Editing a minibinder against a diguanylate cyclase

The target was a diguanylate cyclase from Alphaproteobacteria, possibly a single domain of the enzyme.

Target sequence: MTRRTDTPAKPEAQDQGAREALSRLTDENALLRAALAEARARLGEAEESGGQDALTALQDPRRFRGELERVVSQAARHGTPAALISVDLQDLKAINEGHGRIAGDAALRQVARLLKSLIRASDVAARNGGGAFSLLLDHLDADSALDTAERIARCIAAHPLDIGHAMVKLQVTVSVATIMPGDSVEEVLRRAARNRERVKEF

Starting binder sequence: MAKRLRRLFMLIILNFAEDEEEQERLLKKYMKRLKKAEDEEDIEELAEVIKEVAKELERLRPSQADFLEEIAEKMEEEVEEEEEE

Predicted starting complex, target first:
């Protein structure tokens, strides 16, 4: 007769510890699968709701891509240039860390509101994620694309964010990618990305 | 004004040079002059550098000449207004 009394506490303790670990991992896996399923369902609802960024109501990246395709086609057809303006909110991480996520979200909403006030209804504004925004102007302003970029930076800097206990200064980096007749969408996106990097270097 | 002119120089090179190789060639050609003029706040020299690079790009790609000429004209108007004040 092999009794478990001499080893039951050790084998039962090992069995109990292993079963508890397995149970915790099983529960955690189920929670993660449920969270993933919920995230996928919310993504599907966002796609059906028409391509808007949930936080700012600006266009999301997919809708923006479609508008960019339209603008590129129009530039080629009419022989007139257009512009993609990139706006990057600096310090979003610092705002989140110093004042919390609610303040960071408020900063993003304020930048979006100010950008909308600076463009025409026919122009496009989108949020590409984080503190990155894009504008499409369907013709190049005769004054200059740089003048428009400076106007954007000046406007945002002139409206600090009021979070009740503090006024938080907002600063953006603004860069311009021209859309010339004959450009492809991919050429414009590469130019925009490169210009965003180069502007920060200077 | 000097910082604005430096940014205009970069905008022209980044958007009107054909590729990265041409961008780097133009940067190498003009950057020492540009930085010196910016450090000295020499607005006339900054404007001259911008006009030279715009004309070089017009020669390389004539199809963009109208756009480059408009940018240069606007720059000249702004420089003249600044000097009159």
């Amino acid at each position: 007769m092999t009794r478990r009394t001499d080893t039951p506490a050790k084998p039962e303790a090992q069995d109990q510890g292993a079963r508890e670990a397995l149970s915790r991992l099983t529960d955690e896996n189920a929670l993660l699968r449920a969270a993933l399923a919920e995230a996928r369902a919310r993504l599907g609802e966002a796609e059906e709701s028409g391509g808007q960024d949930a936080l700012t109501a600006l266009q999301d990246p997919r809708r923006f891509r479609g508008e960019l395709e339209r603008v590129v086609s129009q530039a080629a057809r009419h022989g007139t240039p257009a512009a993609l303006i990139s706006v990057d909110l600096q310090d979003l991480k610092a705002i989140n860390e110093g004042h919390g996520r609610i303040a960071g979200d408020a900063a993003l909403r304020q930048v979006a509101r100010l950008l909308k006030s600076l463009i025409r209804a026919s122009d496009v504004a989108a949020r590409n994620g984080g503190g990155a925004f894009s504008l499409l102007l369907d013709h190049l302003d005769a004054d200059s694309a740089l003048d428009t970029a400076e106007r954007i930076a000046r406007c945002i800097a002139a409206h600090p964010l009021d979070i009740g206990h503090a006024m938080v200064k907002l600063q953006v980096t603004v860069s311009v990618a021209t859309i010339m007749p004959g450009d492809s969408v991919e050429e414009v996106l590469r130019r925009a990305a490169r210009n965003r990097e180069r502007v920060k270097e200077f | 004004m000097a910082k604005r002119l430096r940014r205009l120089f970069m905008l022209i090179i980044l958007n009107f040079a054909e590729d990265e190789e041409e961008q780097e060639r133009l940067l190498k050609k003009y950057m020492k002059r540009l930085k010196k003029a910016e450090d000295e706040e020499d607005i006339e020299e900054l404007a001259e550098v911008i006009k030279e690079v715009a004309k070089e790009l017009e020669r390389l790609r004539p199809s963009q000449a109208d756009f480059l000429e408009e940018i240069a004209e606007k720059m000249e108007e702004e420089v003249e207004e600044e000097e009159e004040e």

All the structures and outcomes here were computational predictions, and none came from an assay.

We began with Arg4His. In the parent sequence, which always means the best design so far, Arg4 on the binder's first helix lay against the target's Leu146 and formed a salt bridge with its Glu150. The variant was predicted to associate much less readily than the parent. It had no reliable bound position, so we could not say what His4 touched. Histidine is shorter than arginine and usually uncharged, and it probably could not keep the salt bridge.

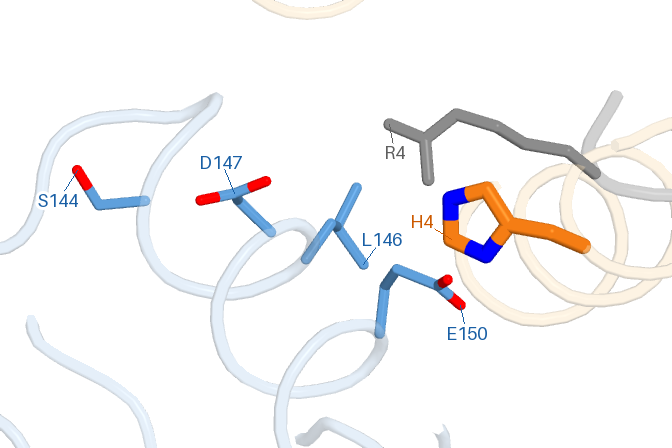
Arg4His near the target's Leu146, Asp147 and Glu150, with the old side chain in gray, the new one in orange and target residues in blue. The close-ups each come from a single predicted structure, whose polar contacts are dashed; the text follows the consensus of the predictions, so the two can differ.

Next came Phe16Leu+Glu24Arg. The binder's Phe16 had rested on the target's Met180, and Glu24, on the second helix, had paired with the target's Arg198. Our calculations indicated that these edits strongly disfavored complex formation, and they gave no dependable arrangement of the two proteins. Leucine offers methionine less surface than an aromatic ring does, and the charge reversal could have set arginine against arginine. Either might have been responsible.

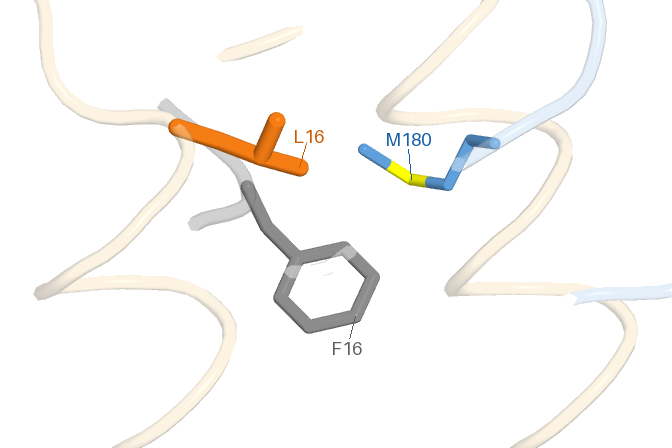
The Phe16Leu edit beside the target's Met180.

Asn15Ser changed a well-connected residue of the first helix. Asn15 had hydrogen-bonded to the backbone of the target's Val176 and Thr178, made further hydrogen bonds with Thr178 and Asn195, and touched Ala177. Against the parent sequence, the edit was predicted to leave a poorer binder, whose placement was uncertain. An asparagine amide can donate and accept hydrogen bonds at once, which suits the exposed edge of a strand. Serine's short hydroxyl probably could not span the same partners.

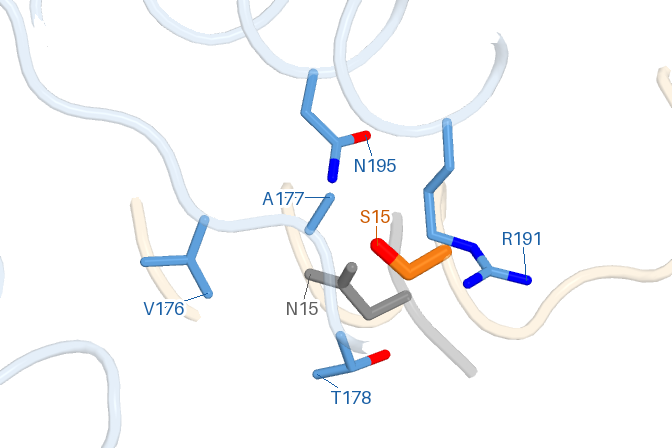
Asn15Ser laid onto the parent's pose, with the target's Val176, Ala177, Thr178 and Asn195.

In Arg4Gln+Leu14Phe, the first edit replaced the binder's contact with the target's Leu146 and Glu150. The second replaced Leu14, further along that helix, which had nestled against the target's Asn195 and Arg198. Together they yielded a far looser binder in the model, with no trustworthy pose. Glutamine lacks the charge for a salt bridge, and phenylalanine may have been too bulky, but we could not divide the loss between them.

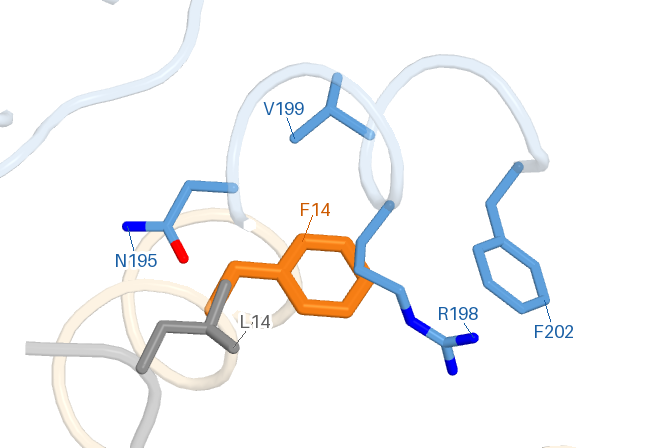
The Leu14Phe edit among the target's Asn195, Arg198, Val199 and Phe202.

Leu14Glu then changed the residue facing the target's Asn195 and Arg198 on its own. The binder bearing it was expected to stick far worse than the parent, and its contacts could not be assigned. A glutamate near an arginine might sound attractive. But arginine also has a long hydrocarbon stem, and leucine was probably covering that nonpolar surface, where a carboxylate would pay heavily for shedding water.

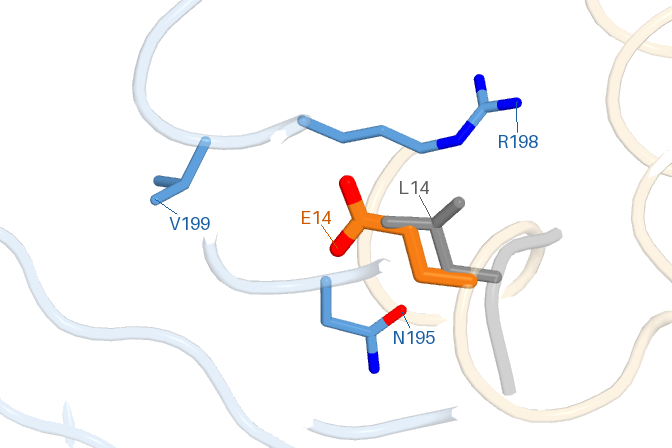
Leu14Glu beside the target's Asn195, Arg198 and Val199.

The following variant was Leu8Asn+Asn15Gln. The binder's Leu8 had leaned on the target's Leu146, while Asn15 had made the hydrogen bonds to the target's strand and Asn195. The predicted effect on binding was strongly unfavorable, and no well-defined complex emerged. Asparagine at position 8 would put a polar group against a leucine. Glutamine at position 15 keeps the amide but adds a carbon, possibly carrying it past its partners. Neither edit was tested alone.

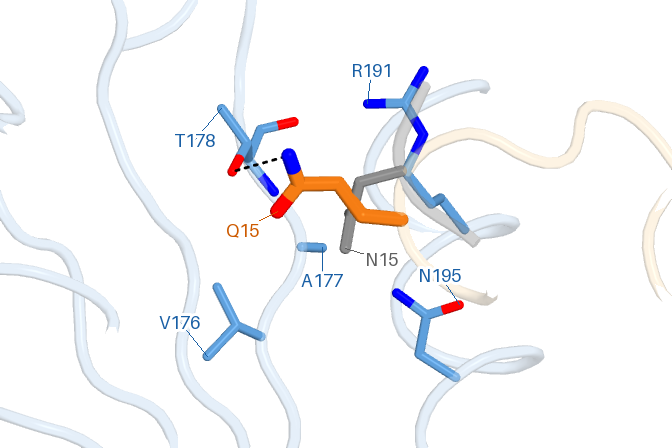
The Asn15Gln edit with the target's Val176, Thr178, Arg191 and Asn195.

We then came to Arg7Leu+Glu20Ala. Arg7, on the binder's first helix, had only grazed the target's Leu146, and Glu20, on the second, had lain against the target's Arg194. This variant was computed to associate less readily than the parent sequence, and it did not settle convincingly on the target. Removing an acidic side chain from beside an arginine was one plausible cost, although the leucine at position 7 could also have contributed.

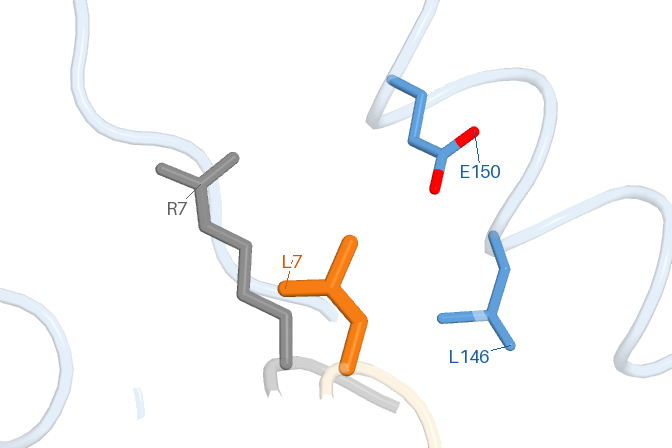
The Arg7Leu edit near the target's Leu146 and Glu150.

Leu14Val returned to the binder's contact with the target's Asn195 and Arg198, this time keeping it hydrophobic. The calculations indicated that the edit greatly disfavored complex formation, leaving the pose unresolved. Nonpolar character alone was apparently not enough. Valine is shorter and branches right next to the backbone, so it may both have fallen short of the target and suited the helix less well.

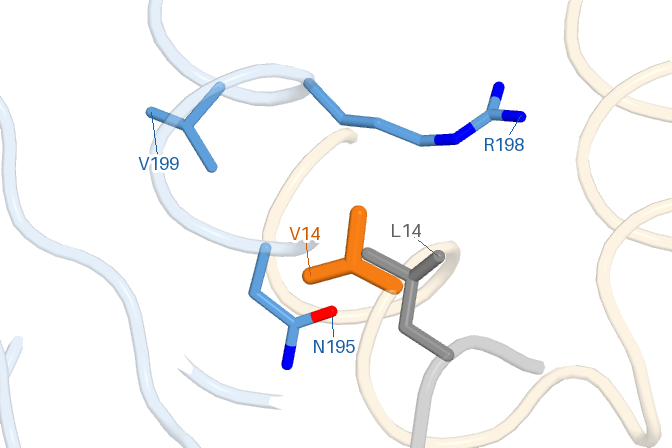
Leu14Val facing the target's Asn195, Arg198 and Val199.

Arg4Met put a long, flexible, neutral side chain where the binder's arginine had met the target's Leu146 and Glu150. It was predicted to leave a poorer binder than the parent, though the drop was smaller than with histidine. Again there was no secure placement. Methionine might have preserved some nonpolar contact with Leu146, but both single replacements suggested that a positive charge was useful near this acidic stretch of the target.

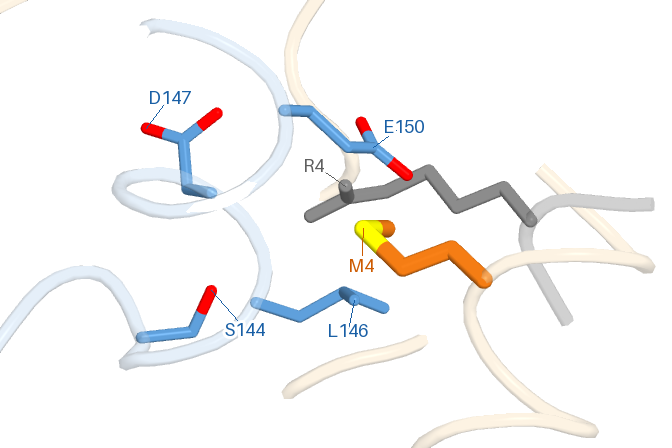
Arg4Met laid onto the parent's pose, near the target's Leu146, Asp147 and Glu150.

Glu20Ser+Leu27Glu altered the binder's second helix, where Glu20 had contacted the target's Arg194 and Leu27 had just brushed its Arg198. The pair yielded a much looser binder in the prediction, without a credible bound structure. Both variants that shortened Glu20 had now lost ground, which was consistent with a role for that glutamate. Each carried a second edit, however, and here a charge in place of leucine might have disturbed the binder's own packing.

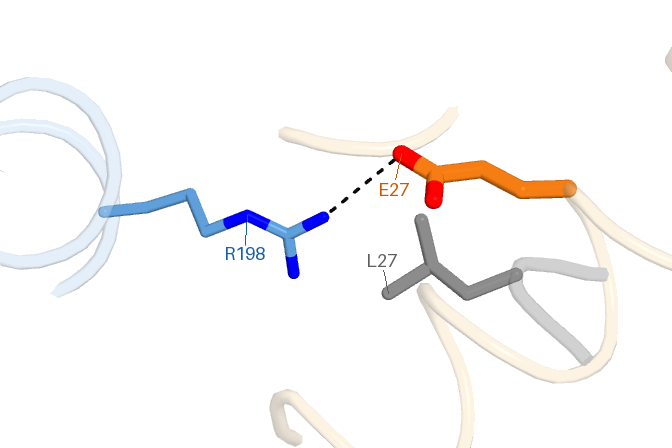
The Leu27Glu edit beside the target's Arg198.

With Asn15Pro we revisited the binder residue that had hydrogen-bonded to the target's Val176, Thr178 and Asn195. The binder bearing proline was predicted to stick much worse than the parent sequence, and where it would sit was unclear. Proline has no side-chain group for hydrogen bonding and tends to disrupt helices, so it probably removed the polar anchor and distorted its support too.

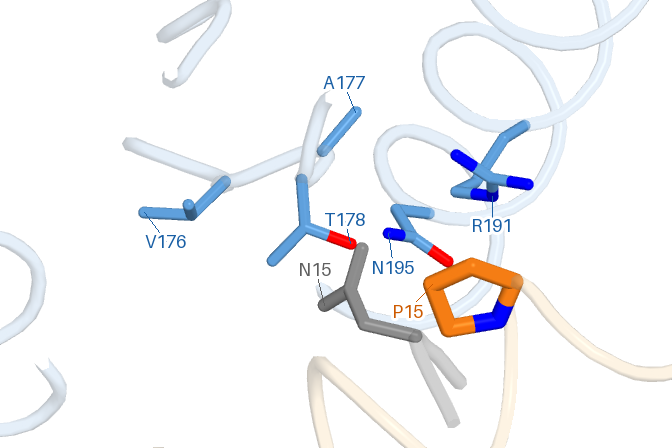
Asn15Pro with the target's Val176, Ala177, Thr178 and Asn195.

Arg6Lys+Met10Leu changed neighboring turns of the binder's first helix. Arg6 had made only glancing contact with the target's Phe202, whereas Met10 had rested against that ring. The computed effect on binding was favorable, and this variant became the parent sequence. Lys6 made no consistent contact with the target, while Leu10 kept the contact with Phe202. A less flexible hydrophobic side chain may have fitted the ring at a lower cost in motion. Still, the contacts did not clearly explain the gain, and neither edit could take sole credit.

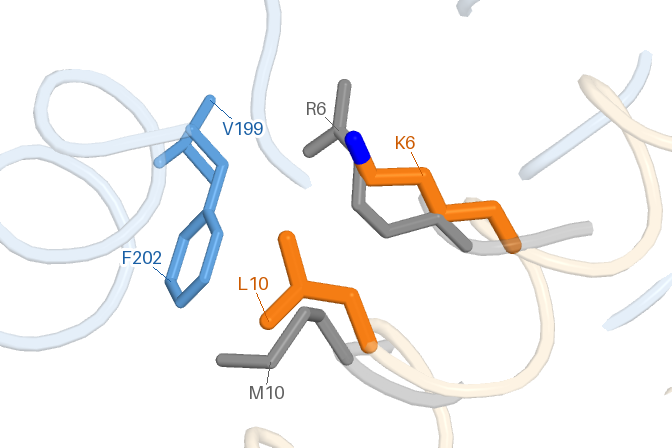
The Met10Leu and Arg6Lys edits near the target's Val199 and Phe202.

On this new parent, Leu14Gly removed the side chain that lay against the target's Asn195 and Arg198. The variant was predicted to associate far less readily, and its position on the target could not be trusted. Glycine would leave that surface uncovered and make the helix more flexible. This agreed with the idea that position 14 needed a nonpolar side chain of sufficient reach.

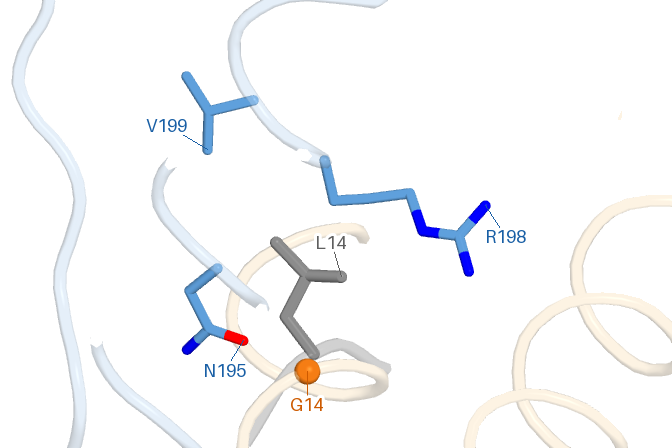
Leu14Gly laid onto the parent's pose, with the target's Asn195, Arg198 and Val199.

Next was Arg7Asn. In the current parent, the binder's Arg7 lay against the target's Leu146 and Glu150 and formed a salt bridge with the latter. Our calculations indicated that the edit strongly favored complex formation, and it was carried forward alongside Lys6 and Leu10. Asn7 now touched the target's Ala149, and nearby contacts shifted. The binder's Lys3 and Arg4 came to rest against Glu150, although Arg4 lost the salt bridges it had in this parent with Asp143 and Glu150. The binder's Leu11 traded the target's Leu146 for Ala145.

So a design could give up salt bridges and still improve in the model. A compact polar residue may have let the helix seat itself better against the target. Leucine had not brought such a gain at this position, but it had been tried on an earlier parent and together with Glu20Ala.

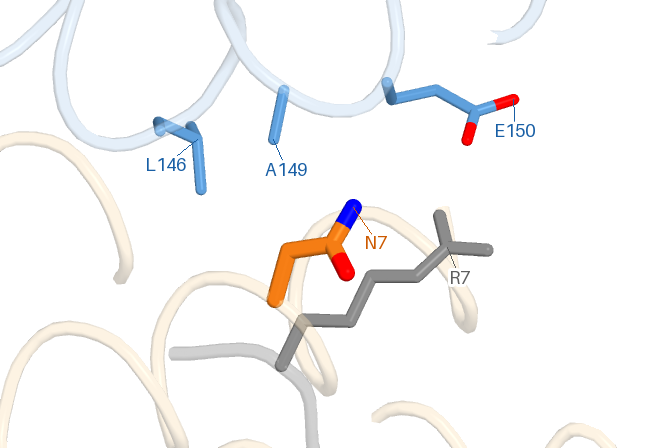
Arg7Asn among the target's Leu146, Ala149 and Glu150.

Leu14Arg placed a long, charged side chain where the binder's leucine still met the target's Asn195 and Arg198. Against the updated parent sequence, it was predicted to leave a much poorer binder, with no dependable pose. Repulsion from Arg198 may have contributed. Since glutamate had also fared badly here, the broader inference was that this site preferred leucine's nonpolar shape to a charge of either sign.

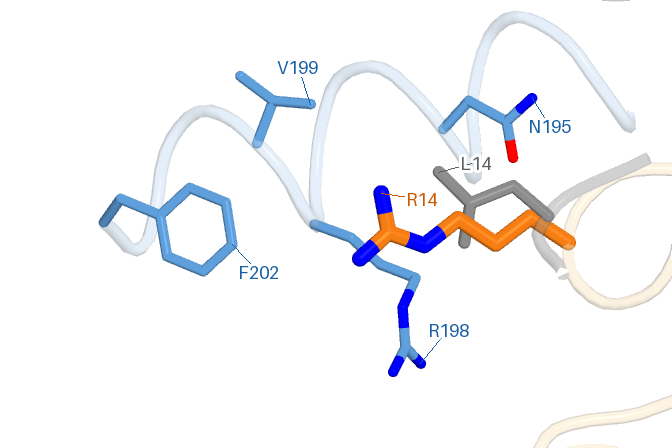
Leu14Arg beside the target's Asn195, Arg198, Val199 and Phe202.

The best design overall was therefore Arg6Lys+Arg7Asn+Met10Leu. It was predicted to bind far better than the starting design, and its interface was modelled with confidence.

Final binder sequence: MAKRLKNLFLLIILNFAEDEEEQERLLKKYMKRLKKAEDEEDIEELAEVIKEVAKELERLRPSQADFLEEIAEKMEEEVEEEEEE

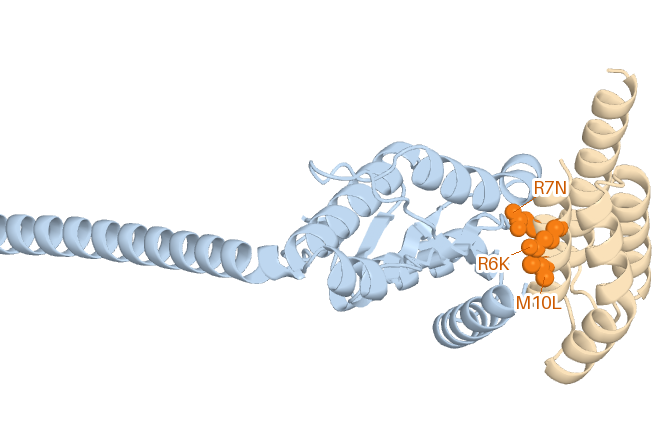
The whole final complex, with the target in pale blue, the binder in pale orange and the side chains that differ from the start as orange spheres.

What, then, did the predictions favor against this target? At the center, they favored the binder's Asn15, hydrogen-bonded to the target's Val176, Thr178 and Asn195, and beside it Leu14 against Asn195 and Arg198. Every variant that replaced either residue lost ground. Toward the start of that helix, they favored arginine at position 4, which ended up against the target's Leu146 and Glu150 and paired with Asp147. They also favored a compact asparagine at position 7, next to the target's Ala149.

Around these, the best model matched nonpolar surfaces with nonpolar side chains. The binder's Leu8 met the target's Leu146, Leu11 met Ala145 and Val176, Phe16 and Phe67 met Met180, and Leu10, Leu27 and Met31 met Phe202. Charges were paired as well, with the binder's Glu20 and Glu24 facing the target's Arg194 and Arg198, and its Arg61 and Lys74 facing Asp183 and Asp143. These positions were edited only in pairs or not at all, so their individual importance remained uncertain.

The predictions argued against shrinking or charging position 14, putting serine or proline at position 15, and neutralizing position 4. More tentatively, they argued against removing the acidic residues that faced the target's arginines.